Redesigning a minibinder against a Knr4/Smi1-like protein

The target is a Knr4/Smi1-like domain-containing protein from Alphaproteobacteria.

Target sequence: MTQRLFASIQITRAATQDELAALETAIGDLPPSYRTFAETYGTGRTNDLLLIFMPFSCPSGTFEDRGRGLTDVLDDFVAHWIADGGRLGDLDCLEPYDEESVGVAARYNELVFFATSENGESFCWLRTDDRFAFYTLDRAFLSVRYGGDDLLAMIGDMQTDKVKRLLGTGYEPLPSSFVGLR

Starting minibinder, 71 residues: MKKELRRFIMLVRMVPFGGEDFAREVRENAERLVEEYGLDEEFLDYVLRIADGDYELIPEFADYVKERYLS

In silico complex, binder last:
């Protein structure tokens, strides 16, 4: 038996295959692990902290609204940086915390935001060829930390001491819970 | 100062995406910046209102900071 992702589960509304297909039409291919999460759990508070976006109007947010909002914040920061004479190579955000995050700042406009934390972190993925990489961005997009290639594994890791790598040393393992929102 | 204020504008823009604890921390950061750099009362007033849910003020706040402190 594989270890279950949550010890406590309350589901209110999961995404349908049609909703996910419409999302793919709008934003491109989805990581298989995101599709699995959305179809299994849906809108909710994950690990008592994360609000993962869905392809339907819901309290955890949508890609079109909250995801676009995060993209706009980052794009605006980069635009002002360049307008003030900064070079993209010297960008004062998206600092890599690990080897796997090197090069993310150069691809800032390819990031797909898919979640926020209630503490101000944000979460995104990058697609390279047929693979997806997940990242955690610190508050105000200060730093980038590699989250792996599987959303479900990343959620599980946040429930262990690995949360300190993913979110910062001030974190303790997060609750193993999913609470659906309405 | 200017680098810190640009960063703070970005933090304020993140307030709608966080929870109440985050909004409180942003408020506390605004108080610290006002004390450290002698910013005017309007700066703190904007942030207090945004933290209380007046998110429509965020673009106006950003313009205010840019014009007053970053130009």

All structures and binding outcomes here come from computer prediction, not from measurement.

Q: What does F17D do in round 1? The binder's Phe17, in helix 1, lies against the target's Arg66, Gly69, Leu70 and Thr116, and its backbone hydrogen-bonds to Arg66.

A: It is predicted to weaken binding greatly, so the starting design remains the template, the best design so far. The variant has no reliable docked position. A short, charged aspartate is probably a poor replacement for a ring covering leucine and glycine.

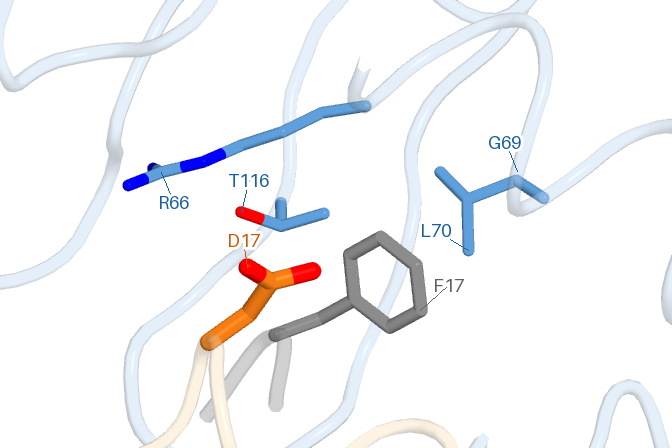
F17D beside the target's Arg66, Gly69, Leu70 and Thr116, with the old side chain gray, the new one orange and target residues blue. Only one of the repeated predictions is pictured each time, with dashes for its possible hydrogen bonds; the text goes by what most predictions agree on, which may be fewer bonds.

Q: How does R13M/G18K fare in round 2? Both sites are in helix 1. Arg13 touches the target's Val73 and forms a salt bridge with its Asp76, while Gly18 grazes the target's Ser117 and Glu118.

A: Computed binding goes down sharply, and the template stays. No trustworthy complex emerges. Losing the salt bridge could be responsible, as could forcing a long lysine into a glycine's space.

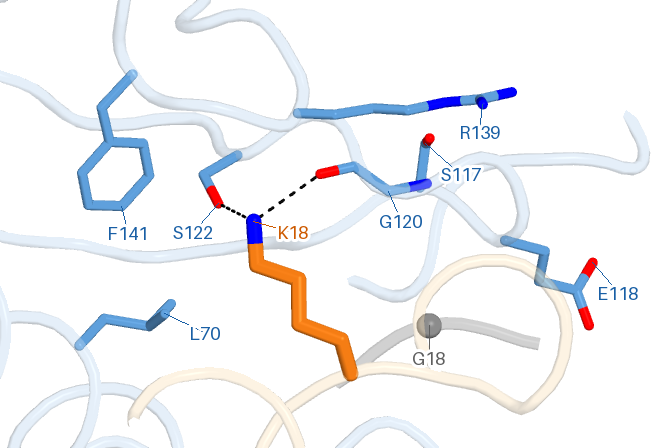
G18K among target residues including Ser117, Glu118, Gly120 and Arg139.

Q: What about L11M/K66S in round 3? Leu11 in helix 1 rests on the target's Ala140, and Lys66 in helix 4 touches and hydrogen-bonds to the target's His80.

A: Predicted binding is improved, and this becomes the template. Met11 only brushes Ala140, Ser66 has no lasting contact, and the binder's Lys3 loses its salt bridge to the target's Asp92. These contacts do not explain the gain, and neither substitution can be credited alone.

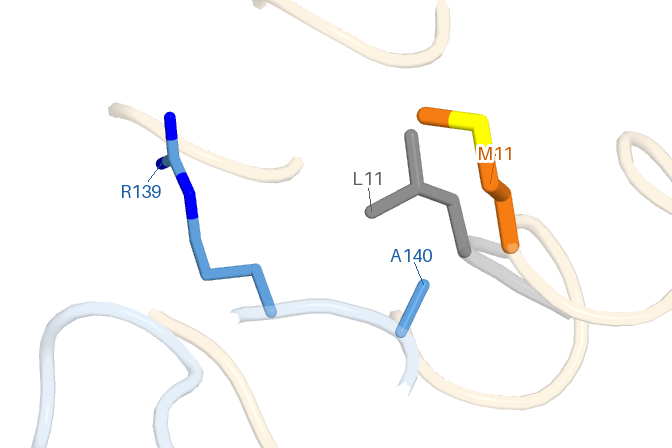
L11M near the target's Arg139 and Ala140.

Q: Round 4 tries K3I/F17E in helix 1. Lys3 now leans on the target's Trp81, and Phe17 covers its Arg66, Gly69 and Leu70. What follows?

A: The pair is predicted to be very harmful and is dropped. The binder cannot be placed with confidence. As in round 1, an acid at position 17 seems ill suited to a largely nonpolar contact, though K3I may contribute.

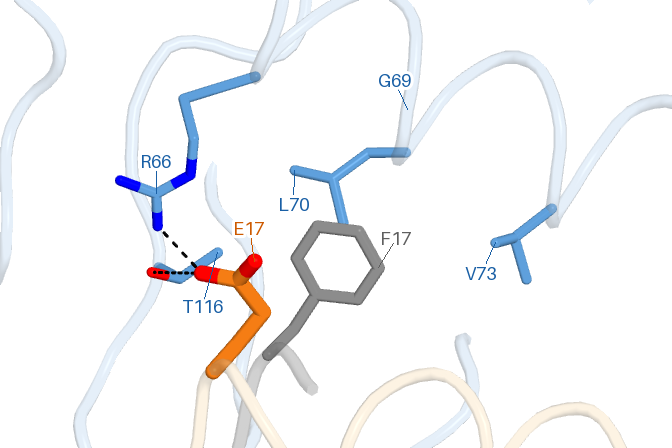
F17E with the target's Arg66, Gly69, Leu70, Val73 and Thr116.

Q: What happens with R13A/E25K in round 5? The binder's Arg13 pairs with the target's Asp76, and Glu25 in helix 2 forms a salt bridge with the target's Arg139.

A: Predicted binding is reduced, so the template holds. Ala13 still touches the target's Val73 but no longer reaches Asp76, and Lys25 puts a positive charge against Arg139. Both substitutions undo a charge pairing, and either could account for the decline.

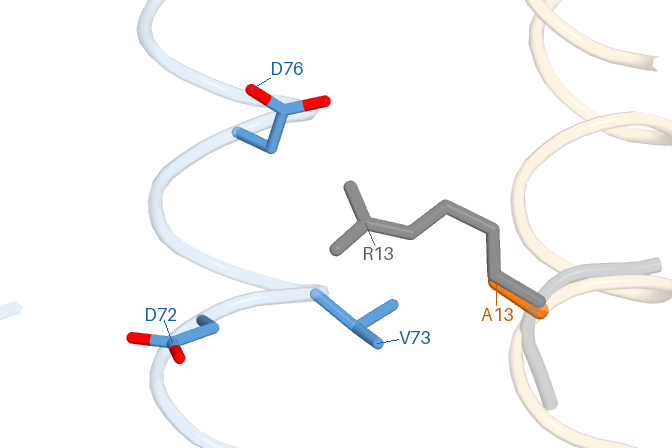
R13A opposite the target's Asp72, Val73 and Asp76.

Q: Round 6 brings P16S/G18E to helix 1. Pro16 lightly touches the target's Arg66, and Gly18 skims its Glu118 and Gly120. What is the effect?

A: The substitutions are predicted to destabilize the complex severely and are not kept. There is no dependable structure to inspect. Glutamate might be repelled by Glu118, or removing proline might alter the backbone next to the binder's Phe17.

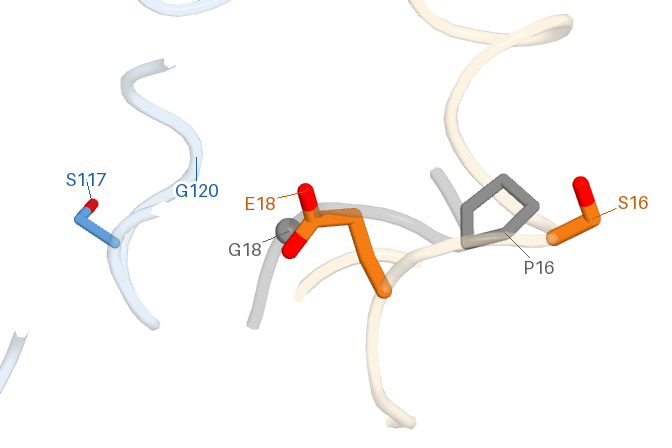
G18E and P16S with the target's Ser117 and Gly120.

Q: What comes of F22W/S66E in round 7? Phe22 in helix 2 lies against the target's Arg139, while Ser66 in helix 4 has no stable partner.

A: Computed binding goes up, and both substitutions join the template. Trp22 keeps the Arg139 contact and also reaches the target's Ala140, whereas Glu66 makes no consistent contact at this stage. The broader ring plausibly helps by covering more surface, but it is not tested alone.

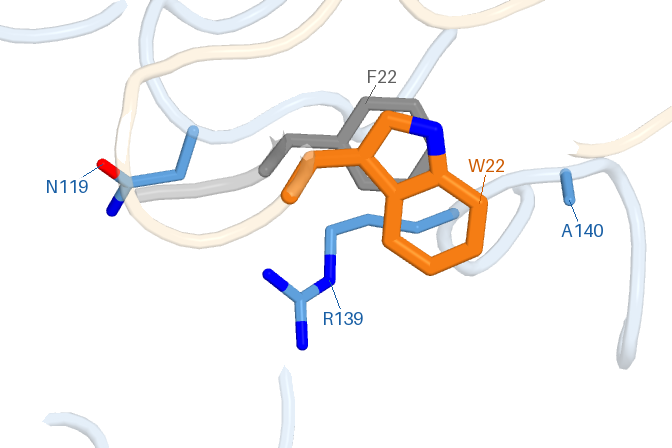
F22W beside the target's Asn119, Arg139 and Ala140.

Q: How does R6K/R7K, in helix 1, do in round 8? Arg6 touches the target's His80 and forms a salt bridge with its Asp84. Arg7 contacts the target's Ala140 and Leu142, hydrogen-bonding to the Ala140 backbone.

A: Predicted binding is greatly reduced, and the template is retained. No convincing bound arrangement appears. Lysine preserves the charge, so arginine's longer reach or its flat, hydrogen-bonding tip probably matters at one or both sites.

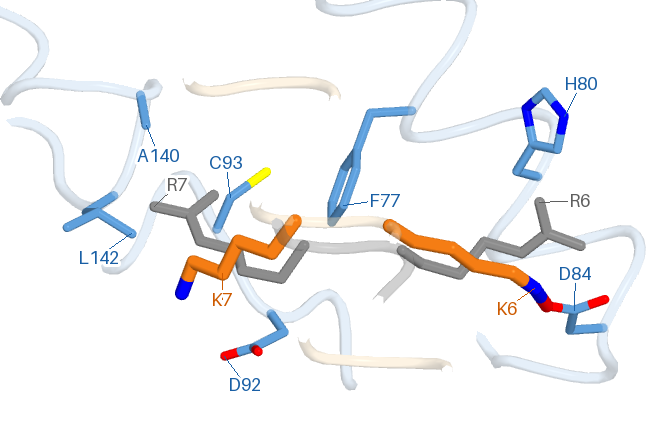
R6K and R7K among target residues including His80, Asp84, Asp92, Ala140 and Leu142.

Q: Round 9 tests M11P/G18N in helix 1. Met11 just reaches the target's Ala140, and Gly18 grazes its Glu118 and Gly120. What changes?

A: Predicted binding is essentially unchanged, and the template stays as it is. Pro11 sits against Ala140. Asn18 touches Glu118, shares a backbone hydrogen bond with it, and hydrogen-bonds to the target's Asn119. The binder's Arg6 and Arg7 pick up the target's Phe77, and Arg6 hydrogen-bonds to its His80. However, Phe17 loses the target's Arg66 and Gly69, and Arg13 fits less closely against its Asp76. Gains and losses may cancel.

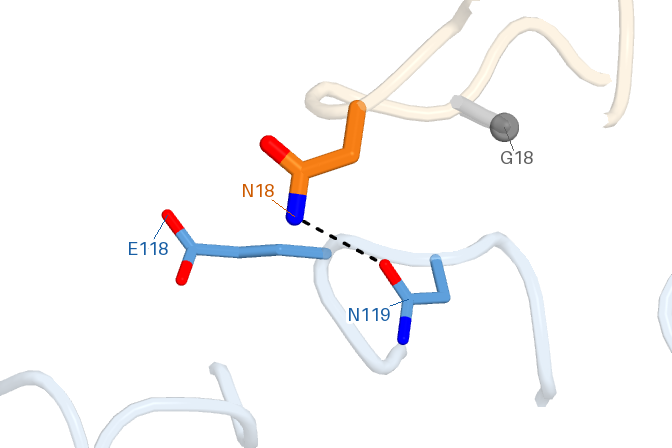
G18N near the target's Glu118 and Asn119, with the old binder overlaid on the new pose.

Q: What does F17M do in round 10? It puts a flexible, nonpolar chain in place of the ring covering the target's Arg66, Gly69 and Leu70.

A: Computed binding drops steeply, and Phe17 stays. Met17 touches the same residues and adds a backbone hydrogen bond to the target's Thr116. The binder's Trp22 shifts from the target's Ala140 to Gly120, and Arg13 sits less snugly on the target's Asp76. Nonpolar character alone appears insufficient here, and the ring's rigid shape may count.

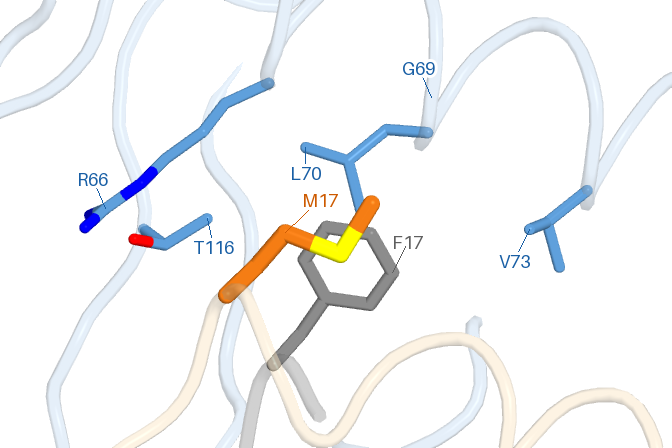
F17M against the target's Arg66, Gly69, Leu70 and Thr116.

Q: And R13I/E25F in round 11? Nonpolar side chains replace the binder residues that form salt bridges with the target's Asp76 and Arg139.

A: This is predicted to weaken binding substantially and is set aside. Ile13 hardly reaches the target's Val73, and Phe25 rests on Arg139. The binder's Met14 loses the target's Leu70, although Pro16 gains a backbone hydrogen bond to its Arg66. The new contacts apparently cannot make up for the lost charge pairs.

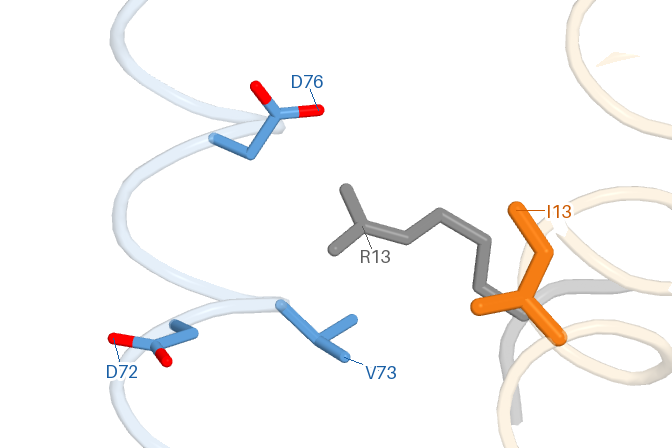
R13I facing the target's Asp72, Val73 and Asp76.

Q: Round 12 repeats F17D, now on the template with Met11, Trp22 and Glu66. Phe17 still covers the target's Arg66, Gly69 and Leu70. How does it go?

A: The substitution is again predicted to be very harmful, leaving the template in place. No reliable complex forms in the model, suggesting that the gains elsewhere cannot replace this ring.

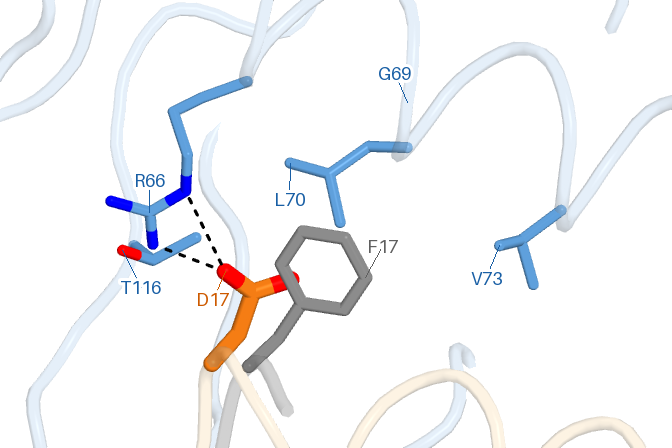
F17D near the target's Arg66, Gly69, Leu70 and Val73.

Q: What about R13N/F17W in round 13? It shortens the binder residue spanning the target's Val73 and Asp76, and enlarges the ring over its Arg66, Gly69 and Leu70.

A: Predicted binding falls far below that of the template, which is kept. Asn13 retains only Val73, Trp17 retains only Arg66, and the binder's Met14 loses Val73. Tryptophan may be too bulky to settle here, though the missing salt bridge could also explain the result.

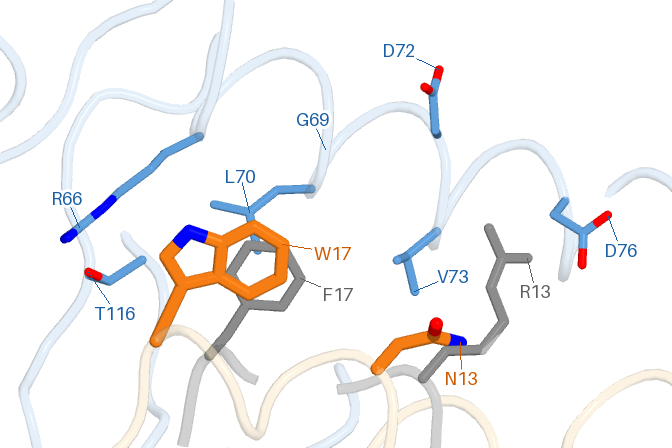
R13N and F17W with target residues including Arg66, Leu70, Val73 and Asp76.

Q: Round 14 tries R13L/F17Y at the same sites, removing the charge facing the target's Asp76 and adding a hydroxyl to the ring over its Leu70. What results?

A: Together they are predicted to destabilize the complex greatly, and neither is adopted. Tyr17 keeps phenylalanine's contacts, while Leu13 touches only the target's Val73. That points toward the lost salt bridge, but a cost from the hydroxyl cannot be excluded.

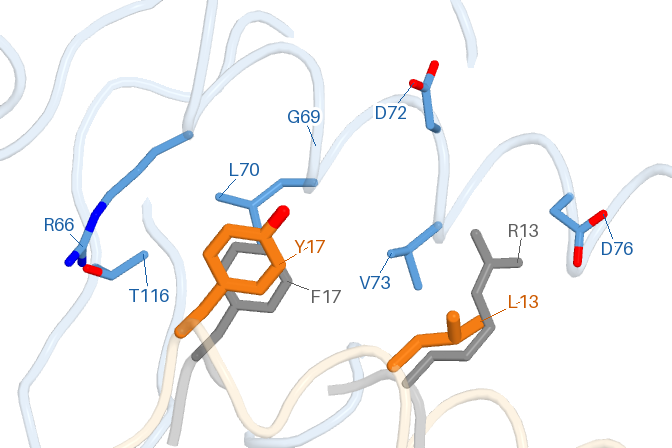
R13L and F17Y with target residues including Arg66, Gly69, Leu70, Val73 and Asp76.

Q: What does M14Y do in round 15? Met14, in helix 1, nestles against the target's Leu70, Val73 and Phe141.

A: It is predicted to strengthen binding greatly, giving a new template. Tyr14 keeps Leu70 and Phe141, adds the target's Arg139 and Ala140, and hydrogen-bonds to the backbone of its Gly120. Contact with Val73 is lost both here and at the binder's Met10. The gain belongs to this lone substitution, probably because the ring fills a nonpolar space while the hydroxyl finds a polar partner.

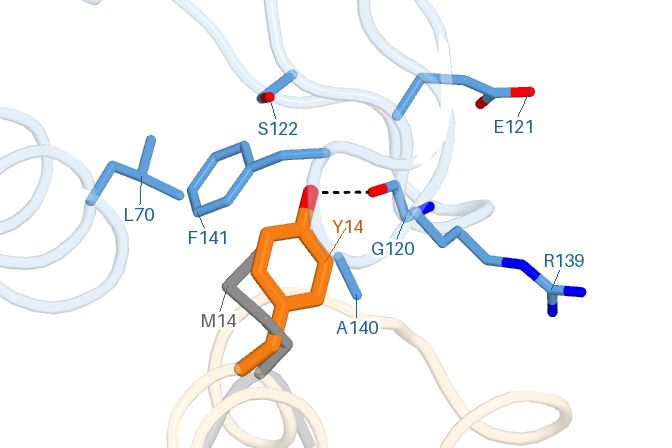
M14Y among target residues including Leu70, Gly120, Arg139, Ala140 and Phe141.

Q: With Tyr14 in place, how does F17D fare in round 16? The binder's Phe17 continues to lie on the target's Arg66, Gly69 and Leu70.

A: Computed binding goes down by a wide margin, and the template stands. Once more the binder has no credible placement, so Tyr14 seems to complement Phe17 without making it dispensable.

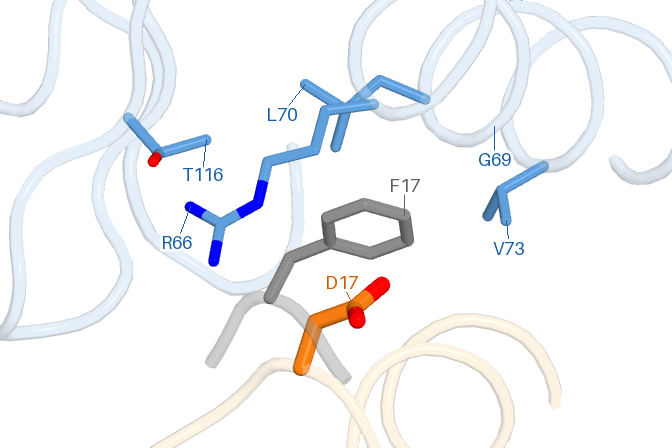
F17D alongside the target's Arg66, Gly69, Leu70, Val73 and Thr116.

The best design overall comes from round 15 and carries L11M/M14Y/F22W/K66E relative to the start. Its predicted binding is much improved, and its interface is modelled with confidence.

Final sequence: MKKELRRFIMMVRYVPFGGEDWAREVRENAERLVEEYGLDEEFLDYVLRIADGDYELIPEFADYVEERYLS

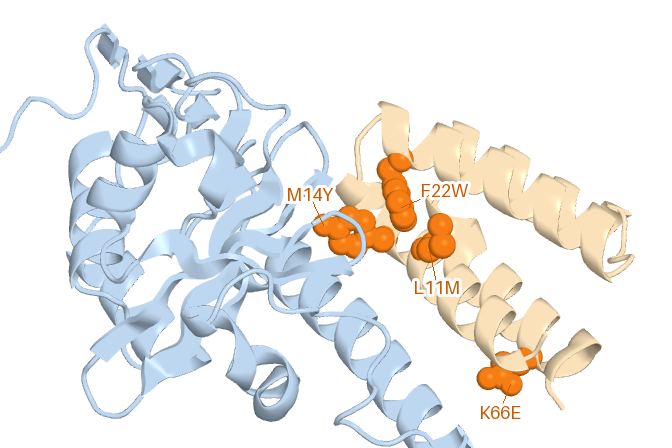
The final complex, with the target pale blue, the binder pale orange and the side chains that differ from the start as orange spheres.

So what does this target want from a binder? The predictions favor an aromatic center. Tyrosine at position 14 contacts the target's Leu70 and Arg139 through Phe141, and bonds to its Gly120 backbone. Phenylalanine at 17 covers the target's Arg66, Gly69 and Leu70. Tryptophan at 22 lies over its Arg139 and Ala140, though that benefit is seen only together with S66E. The binder's Met10, never varied, adds nonpolar contact with the target's Phe77.

Around that center, the predictions favor complementary charges: binder Arg13 with target Asp76, Glu25 with target Arg139, Lys2 and Arg6 with target Asp84, and Arg7 with target Asp92. Their individual worth is uncertain, since none is changed alone. The binder's Glu66 ends up hydrogen-bonded to the target's His80, but positions 11 and 66 appear more tolerant.

The clearest things to avoid are an acid or methionine at position 17. Predicted binding also falls in every pair that removes Arg13 or Glu25 or puts a charge at 18, and when lysines replace both Arg6 and Arg7. Matching the general charge or oiliness of this surface seems insufficient unless the side chain also has a suitable shape and reach.